A nanobody against the chromophore lyase CpcS/CpeS: swaps at a site both greasy and charged

The target was a chromophore lyase, CpcS/CpeS, from the cyanobacterium Gloeocapsa, a member of a family of enzymes that attach bilin pigments to light-harvesting proteins. The binder was a nanobody, a single antibody domain that makes most of its contacts through three loops, CDR1 to CDR3. Structures and outcomes alike were computed: complexes were modelled, and binding effects were judged from those models, not measured.

Target sequence: MEIQEFLDLSVGNWFCQRTTYLLNPEKAENSKSEMTITPLDSAHPDSVRLRQEHHLDTNQTLVGIKSAWNNSVDWGKPKIEGSSLLVVVPDQQHPHTGKLLQSTNLKDQPSLLGNYLIGKDDALTLTVTTPEMTISERIWFPSANFRLRTSFIEAKAGWIKTSFYSEIRKMSPS
Starting binder sequence: EVQLVESGGGLVQAGGSLRLSCVASGIIVEDEALAWYRQPPGNERDWVATILYDKTKYADSVKGRFTVSRDNAKNTLYLQMNSLEPEDTATYYCWDMDTLIWGQGTLVTVSS

Folding the sequences together gives this model.
């Protein structure tokens, strides 16, 4: 599976369940959210800005996604929402690998530069390293309507946060 | 949306004290893994202190001098800095580990 196909499969509305473990101190948390993923084309001002910030200008037609989520379905929890942008820059001769650029829609937040890899198992691995932390995510589709994601964050302070996400595509009204 | 706003920075003499505040919205401070980082002029951000529930951790350089705490009613994270040294001069940031959101920073200058 190529990265464009992977991102196309991600587009949609998702019901998400997440289990998070902090490993030092040890703590477990469960949460629910709804997530909408929409396409972000390479000509979009945000896509252009991210590539320019990281000096990754290219003539290729590239694709990204915008993800927006909220926890309104998580009854009894404080209401939280967020969004992010993901832009990919495939390697020219090896499109199963490349750079990724990620940012939030919040002002003054640093954008992140990382790498992606799609393995032979059609799983997408994302890796971001900053002075403060290392983030590794693995994402795959057991079927077109079922998406799994694991996240591993290791902070400089020795904190380790792991998350497992089960994401089910929401059915369109009929 | 998640927003973290630091305040309380300023100029202080060596040996002095300051208390920094980080007011949060869009998250519940009681439930989050929150941290203080600092960026000395011309250097990378360095970890200072972390709090989650009743657990706190400190960088070796600040142990015994700095205390992280929170006021859950005000949804605010604090950093009490005592026995300040010129090496503590930096922009101080609060950070939420779950959302990866940074505050804008507050400048602390410690003069000799």
């Amino acid at each position: 599976m190529e990265i464009q196909e992977f991102l196309d499969l991600s587009v949609g509305n998702w019901f998400c369940q997440r289990t998070t473990y902090l490993l030092n101190p040890e703590k477990a948390e469960n949460s629910k959210s709804e997530m909408t993923i929409t396409p972000l084309d390479s000509a979009h001002p945000d896509s252009v800005r991210l590539r320019q910030e990281h000096h990754l200008d290219t003539n290729q037609t590239l694709v990204g996604i915008k993800s927006a989520w909220n926890n309104s379905v998580d009854w009894g929890k404080p209401k939280i929402e967020g969004s992010s942008l993901l832009v990919v820059v495939p390697d020219q001769q090896h499109p199963h690998t490349g750079k990724l650029l990620q940012s939030t829609n919040l002002k003054d937040q640093p954008s992140l530069l990382g790498n992606y890899l799609i393995g032979k198992d059609d799983a997408l691995t994302l890796t971001v390293t900053t002075p403060e932390m290392t983030i590794s995510e693995r994402i795959w589709f057991p079927s077109a309507n079922f998406r799994l994601r694991t996240s591993f964050i290791e902070a400089k302070a020795g904190w380790i946060k792991t998350s497992f996400y089960s994401e089910i595509r929401k059915m369109s009204p009929s | 949306e998640v927003q973290l706003v630091e305040s309380g920075g300023g100029l202080v003499q060596a040996g002095g004290s300051l208390r920094l505040s980080c007011v949060a919205s869009g998250i519940i401070v009681e439930d989050e893994a929150l941290a203080w980082y600092r960026q000395p002029p011309g250097n990378e951000r360095d970890w200072v202190a972390t709090i989650l529930y009743d657990k706190t951790k400190y960088a070796d350089s600040v142990k015994g001098r700095f205390t992280v705490s929170r006021d859950n009613a005000k949804n605010t994270l604090y950093l009490q800095m005592n026995s300040l040294e010129p090496e503590d001069t930096a922009t101080y940031y609060c950070w939420d580990m779950d959302t990866l959101i940074w505050g804008q920073g507050t400048l602390v200058t410690v003069s000799s």

Residues are numbered sequentially along each chain. The site posed a mixed chemical problem. Target L22, M133, I153 and W159 offered greasy surface, but charged target residues, among them R18, K27, E29, E132, K156 and K161, sat close by. A binder therefore had to bury nonpolar side chains without stranding a charge, and to place its own charges opposite the right partners. In the starting model, W95, M97 and L100 of CDR3 covered greasy target residues, D98 formed salt bridges with target R18 and K161, and CDR2 lay along target L22, P25, K27 and W159.

1. The first variant carried one swap, L52V, in CDR2. L52 had rested on target L22 and P25. The predicted effect was positive, and the variant became the incumbent. V52 kept P25 and exchanged L22 for W159, while I28 and W47 of the binder each picked up a further contact. Valine is smaller than leucine and still nonpolar, which may have suited this spot, though the contacts only partly explain the gain.

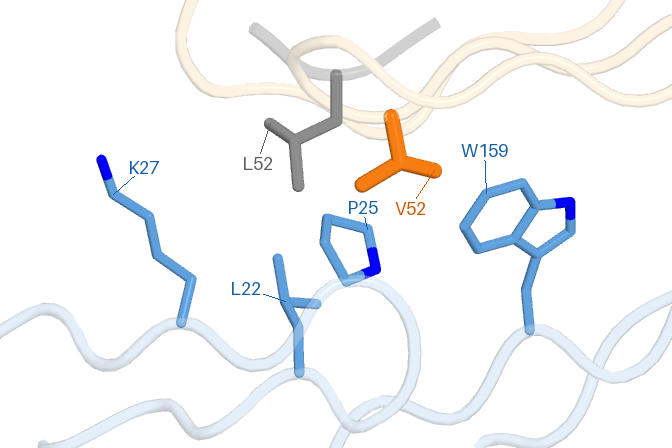
Binder swap L52V near target L22, P25, K27 and W159, with the old side chain in gray, the new one in orange and the target's residues in blue. Here and below, any dashes link polar atoms that lie close in one sampled model; some don't hold up in repeat predictions, and the text doesn't count them.

2. The next variant made the swap W95R in CDR3. In the incumbent, the W95 ring lay against target E132 and M133. Predicted affinity decreased sharply, so the incumbent stayed. The model gave no reliable placement for R95, so no new contacts can be read. A likely reason is that arginine, although it could have paired with acidic E132, gave up the broad aromatic surface that tryptophan offered M133.

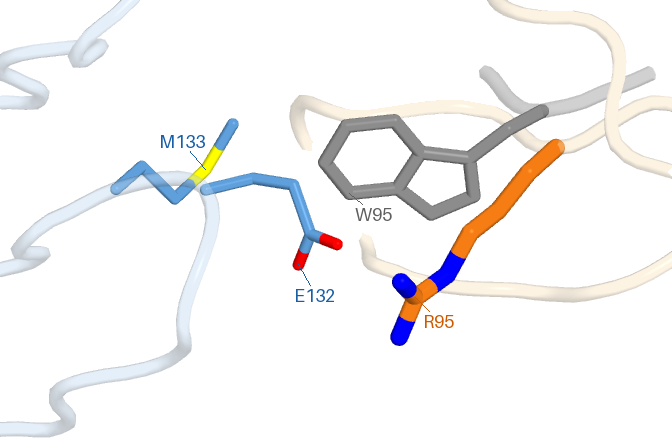
Binder swap W95R near target E132 and M133.

3. Two swaps came together here: V52M in CDR2 and L100Q in CDR3. V52 had touched target P25 and W159, and L100 had sat against target M133 and I135. The pair was expected to hurt binding badly, and the incumbent was kept. Neither new side chain was placed with confidence. Polar glutamine probably suited the greasy M133 and I135 poorly, but the model cannot separate its share from that of M52.

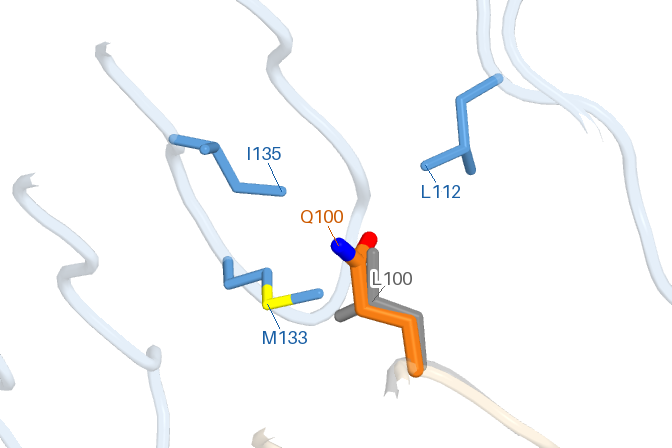
Binder swap L100Q near target L112, M133 and I135.

4. This variant joined I28D in CDR1 to M97F in CDR3. I28 had lain on target P78 and I80, and M97 on target W159. Predicted affinity increased, and the variant became the new incumbent. The binder settled in a shifted pose. D28 held no steady contact, whereas F97 reached target L22, I153, A155, W159, I160 and K161, and the backbone of D31 hydrogen-bonded to target K27. The aromatic ring of F97 probably matched this greasy patch well, although the two swaps were not tested apart.

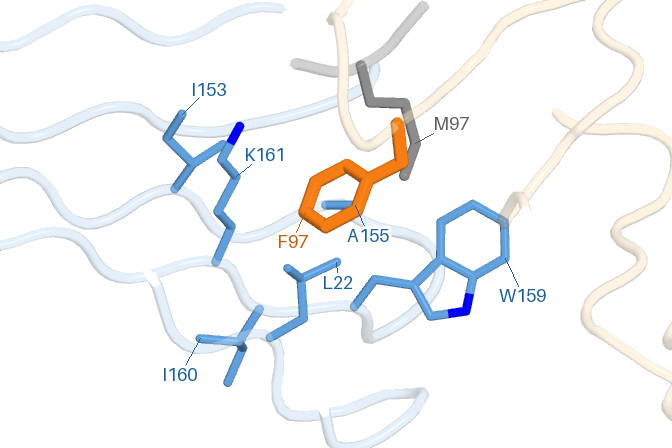
Binder swap M97F near target L22, I153, A155, W159, I160 and K161.

5. Three swaps were combined: V52H and Y53K in CDR2, and T99L in CDR3. V52 and Y53 had both touched target P25, while T99 had made no steady contact. The predicted effect was strongly positive, and this variant took over as the incumbent. The pose shifted again. H52 touched target P25 and K27, but K53 and L99 had no steady partner. Elsewhere, Y37 hydrogen-bonded to target W159, E44 formed a salt bridge with target K156, and R45 moved against target E132. The new polar and charged pairings may account for the gain, but it cannot be assigned to any one swap.

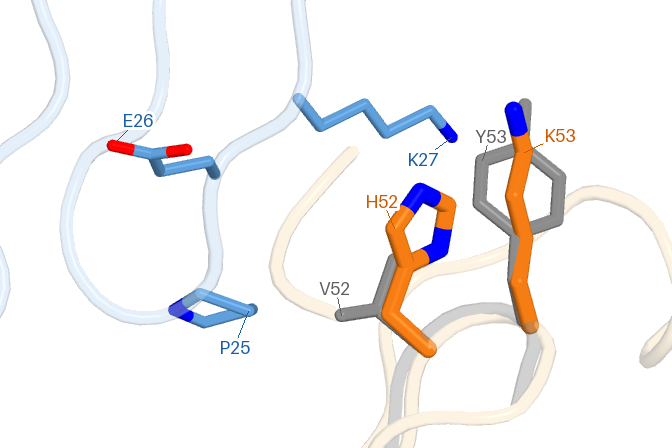
Binder swaps V52H and Y53K near target P25, E26 and K27, with the old binder laid onto the new pose.

6. A single swap followed, D98Y in CDR3. D98 formed a salt bridge with target K27, despite lying near the like charge of target E29, and its backbone hydrogen-bonded to target K161. The swap was expected to hurt, and by a wide margin; the incumbent stood. Y98 kept the backbone bond, touched target T20, L22, E29 and K161, and hydrogen-bonded to E29. Yet the pose moved, and the links from D31 to K27, Y37 to W159 and E44 to K156 all disappeared. Losing the negative charge opposite K27 is the likeliest cause.

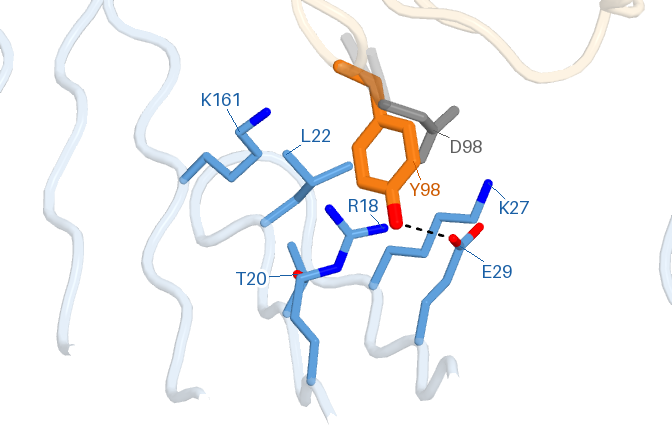
Binder swap D98Y near target R18, T20, L22, K27, E29 and K161.

7. This variant paired I27T in CDR1 with F97E in CDR3. I27 only grazed target I80. F97 lay on target L22, P25 and W159, and its backbone hydrogen-bonded to target K161. Predicted affinity fell steeply, leaving the incumbent in place. T27 grazed I80 just as before. E97 kept W159 and the backbone bond but lost L22 and P25. A negative charge was probably a poor fit for that nonpolar surface.

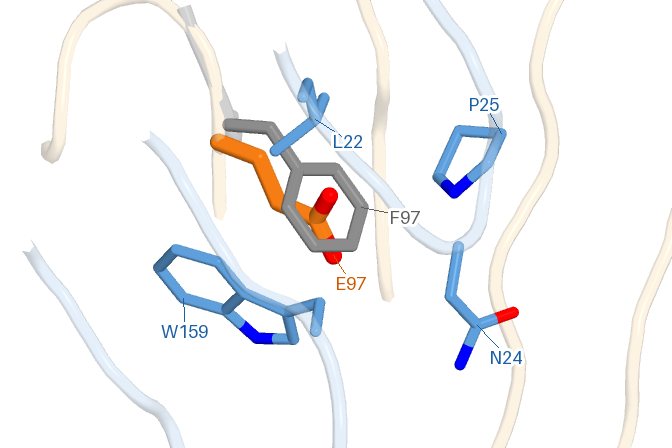
Binder swap F97E near target L22, N24, P25 and W159.

8. Two CDR3 swaps, D98E and L100W, were made at once. D98 held its salt bridge to target K27, and L100 rested on target I153. The predicted effect was strongly negative, and the incumbent was retained. Neither E98 nor W100 was placed reliably. Glutamate keeps the charge of aspartate but is longer, and tryptophan is much bulkier than leucine; extra size may have been the trouble, at one position or both.

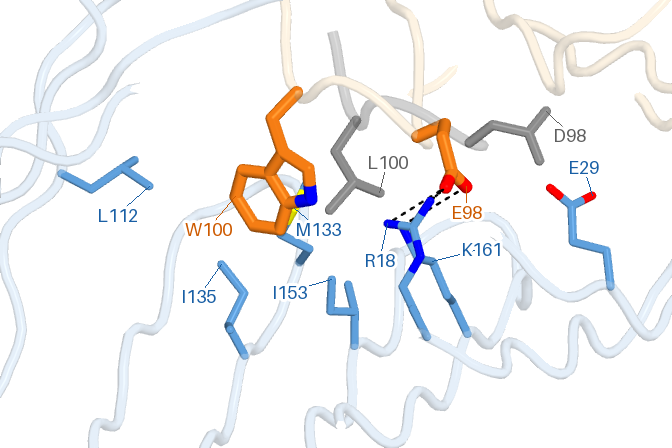
Binder swaps L100W and D98E near target R18, E29, L112, M133, I135, I153 and K161.

9. The swaps here were A33V in CDR1 with W95F and I101Q in CDR3. A33 lightly met target L22, P25 and K27, W95 covered target M133 and W159, and I101 touched target Q109. Together they were expected to hurt greatly, so the incumbent did not change. V33 made fuller contact with the same three residues, but F95 kept only M133, Q101 moved to target L106, and F97 lost P25. The smaller ring at position 95 may have left W159 less well covered.

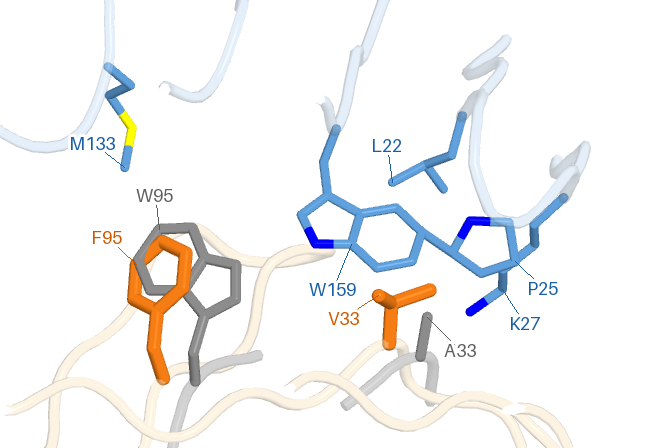
Binder swaps A33V and W95F near target L22, P25, K27, M133 and W159.

10. This variant brought together E32W in CDR1, T50G in CDR2 and F97S in CDR3. E32 sat at the edge of target K27, T50 touched target P25, and F97 covered target L22, P25 and W159. Predicted affinity dropped by a large amount, and the incumbent held. W32 found target I80, G50 touched nothing steadily, and S97 kept only its backbone bond to target K161. The loss of nonpolar side chain at position 97 is a plausible main cause, though not an isolated one.

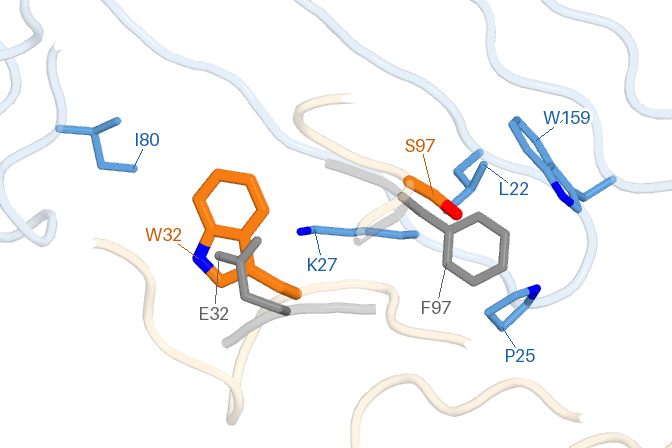
Binder swaps F97S and E32W near target L22, P25, K27, I80 and W159.

11. Next came H52L and K53R in CDR2 with F97M in CDR3. H52 touched target P25 and K27, K53 had no steady partner, and F97 had the contacts already described. The predicted effect was negative, though less severe than in the preceding variant, and the incumbent stayed. L52 and M97 kept the contacts of the residues they replaced, and R53 still had none. The contacts therefore do not explain the loss.

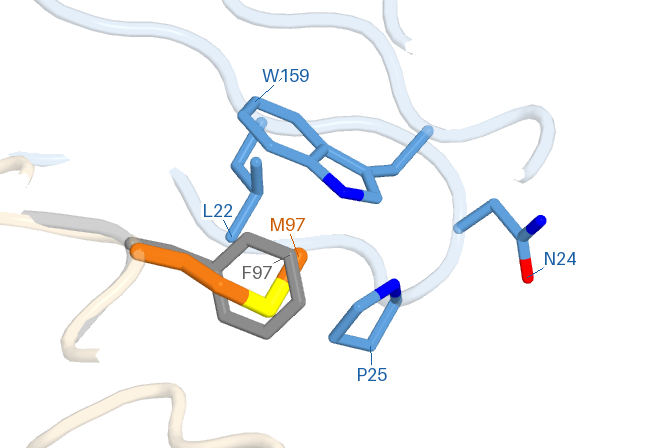
Binder swap F97M near target L22, N24, P25 and W159.

12. One swap was made, I101L in CDR3, where I101 touched target Q109. Predicted affinity was essentially unchanged, so the incumbent was not replaced. L101 kept Q109 and added target L106, which V2 of the binder also reached. Isoleucine and leucine are similar in size and greasiness, which fits so flat a result.

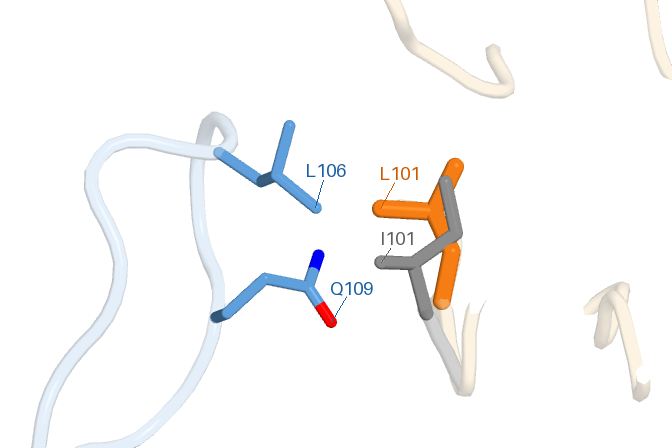
Binder swap I101L near target L106 and Q109.

13. Three loops changed together through D31P in CDR1, H52Y in CDR2 and L100F in CDR3. The backbone of D31 hydrogen-bonded to target K27, H52 touched target P25 and K27, and L100 lay on target I153. The combination was expected to hurt severely, and the incumbent remained. P31 lost its bond, yet Y52 gained a hydrogen bond to the backbone of target E26, F100 spread over target M133, I135, I153 and W159, and E32 formed a salt bridge with K27. Added contacts did not bring a better prediction, and the model does not show why.

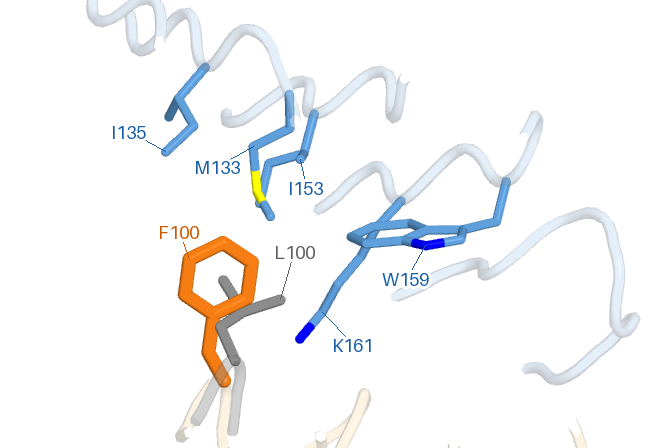
Binder swap L100F near target M133, I135, I153, W159 and K161.

14. Here D28E in CDR1 was joined to D98I in CDR3. D28 barely met target P78, while D98 held the salt bridge to target K27. The predicted effect was strongly negative, and the incumbent was kept. E28 touched nothing steadily. I98 met target L22 and kept the backbone bond to target K161, but the salt bridge was gone, the pose shifted, and the bonds from Y37 to W159 and E44 to K156 were lost. As with tyrosine, the missing negative charge is the likely reason.

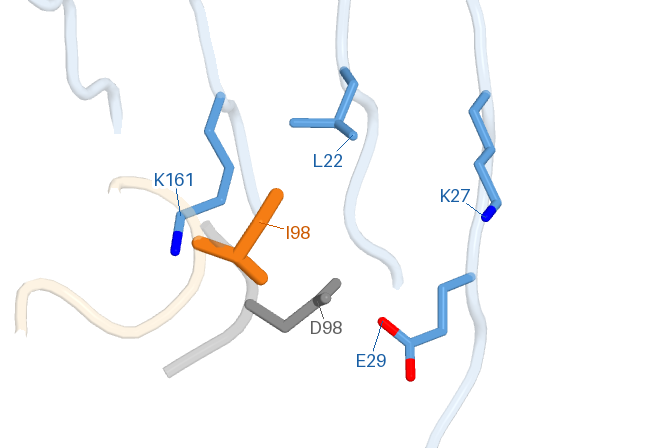
Binder swap D98I near target L22, K27, E29 and K161.

15. The last variant combined T50V in CDR2 with F97L in CDR3. T50 touched target P25, and F97 covered target L22, P25 and W159. Predicted affinity decreased markedly, and the incumbent survived. V50 kept P25, but L97 lost it while holding L22, W159 and the backbone bond, and K57 lost its hydrogen bond to target N24. Leucine has no aromatic ring, which may have mattered here.

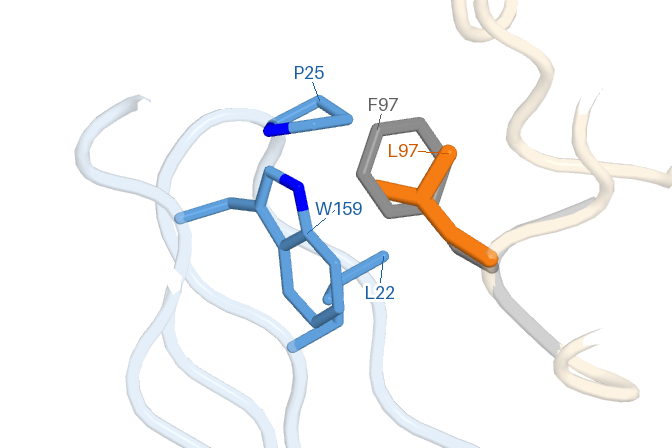
Binder swap F97L near target L22, P25 and W159.

The overall best was thus the variant from paragraph 5, predicted to be far better than the start. It differed from the starting binder by I28D, L52H, Y53K, M97F and T99L.

Final binder sequence: EVQLVESGGGLVQAGGSLRLSCVASGIDVEDEALAWYRQPPGNERDWVATIHKDKTKYADSVKGRFTVSRDNAKNTLYLQMNSLEPEDTATYYCWDFDLLIWGQGTLVTVSS

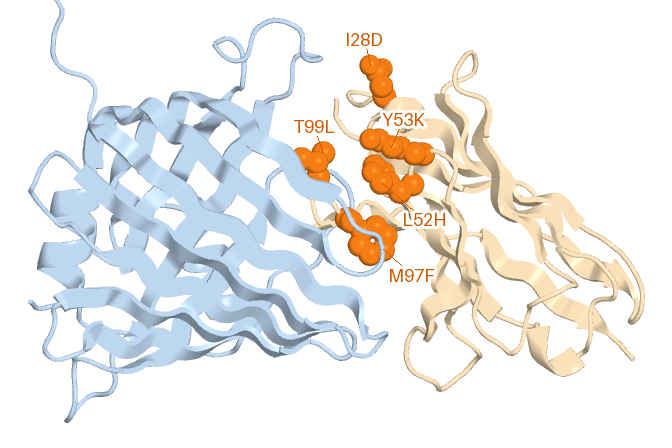
The whole final complex, with the target in pale blue, the binder in pale orange and the side chains that differ from the start as orange spheres.

What did this target want from a binder? The predictions favored a CDR3 that set greasy side chains beside one well-placed negative charge. Position 98 gave the clearest lesson: aspartate faced target K27, and tyrosine alone was costly. Isoleucine and glutamate also fared badly, but in company with other swaps.

Position 95 favored tryptophan over target M133 and W159. Arginine alone was costly, and phenylalanine did poorly within a group. Position 97 favored phenylalanine against target L22, P25 and W159; glutamate, serine, methionine and leucine all came with losses, though never tested alone. At position 100 leucine was the safe choice, since glutamine, tryptophan and phenylalanine all belonged to failing combinations. Position 101 tolerated either isoleucine or leucine.

In CDR2, histidine at position 52 belonged to the best combination, but its own share is unknown. The framework pairings of Y37 with target W159 and E44 with target K156 appeared with the best pose and were worth preserving, though neither residue was itself swapped. Above all, the predictions advised against removing the charge at position 98, against putting polar or charged groups on the greasy patch, and against assuming that more contacts mean better binding.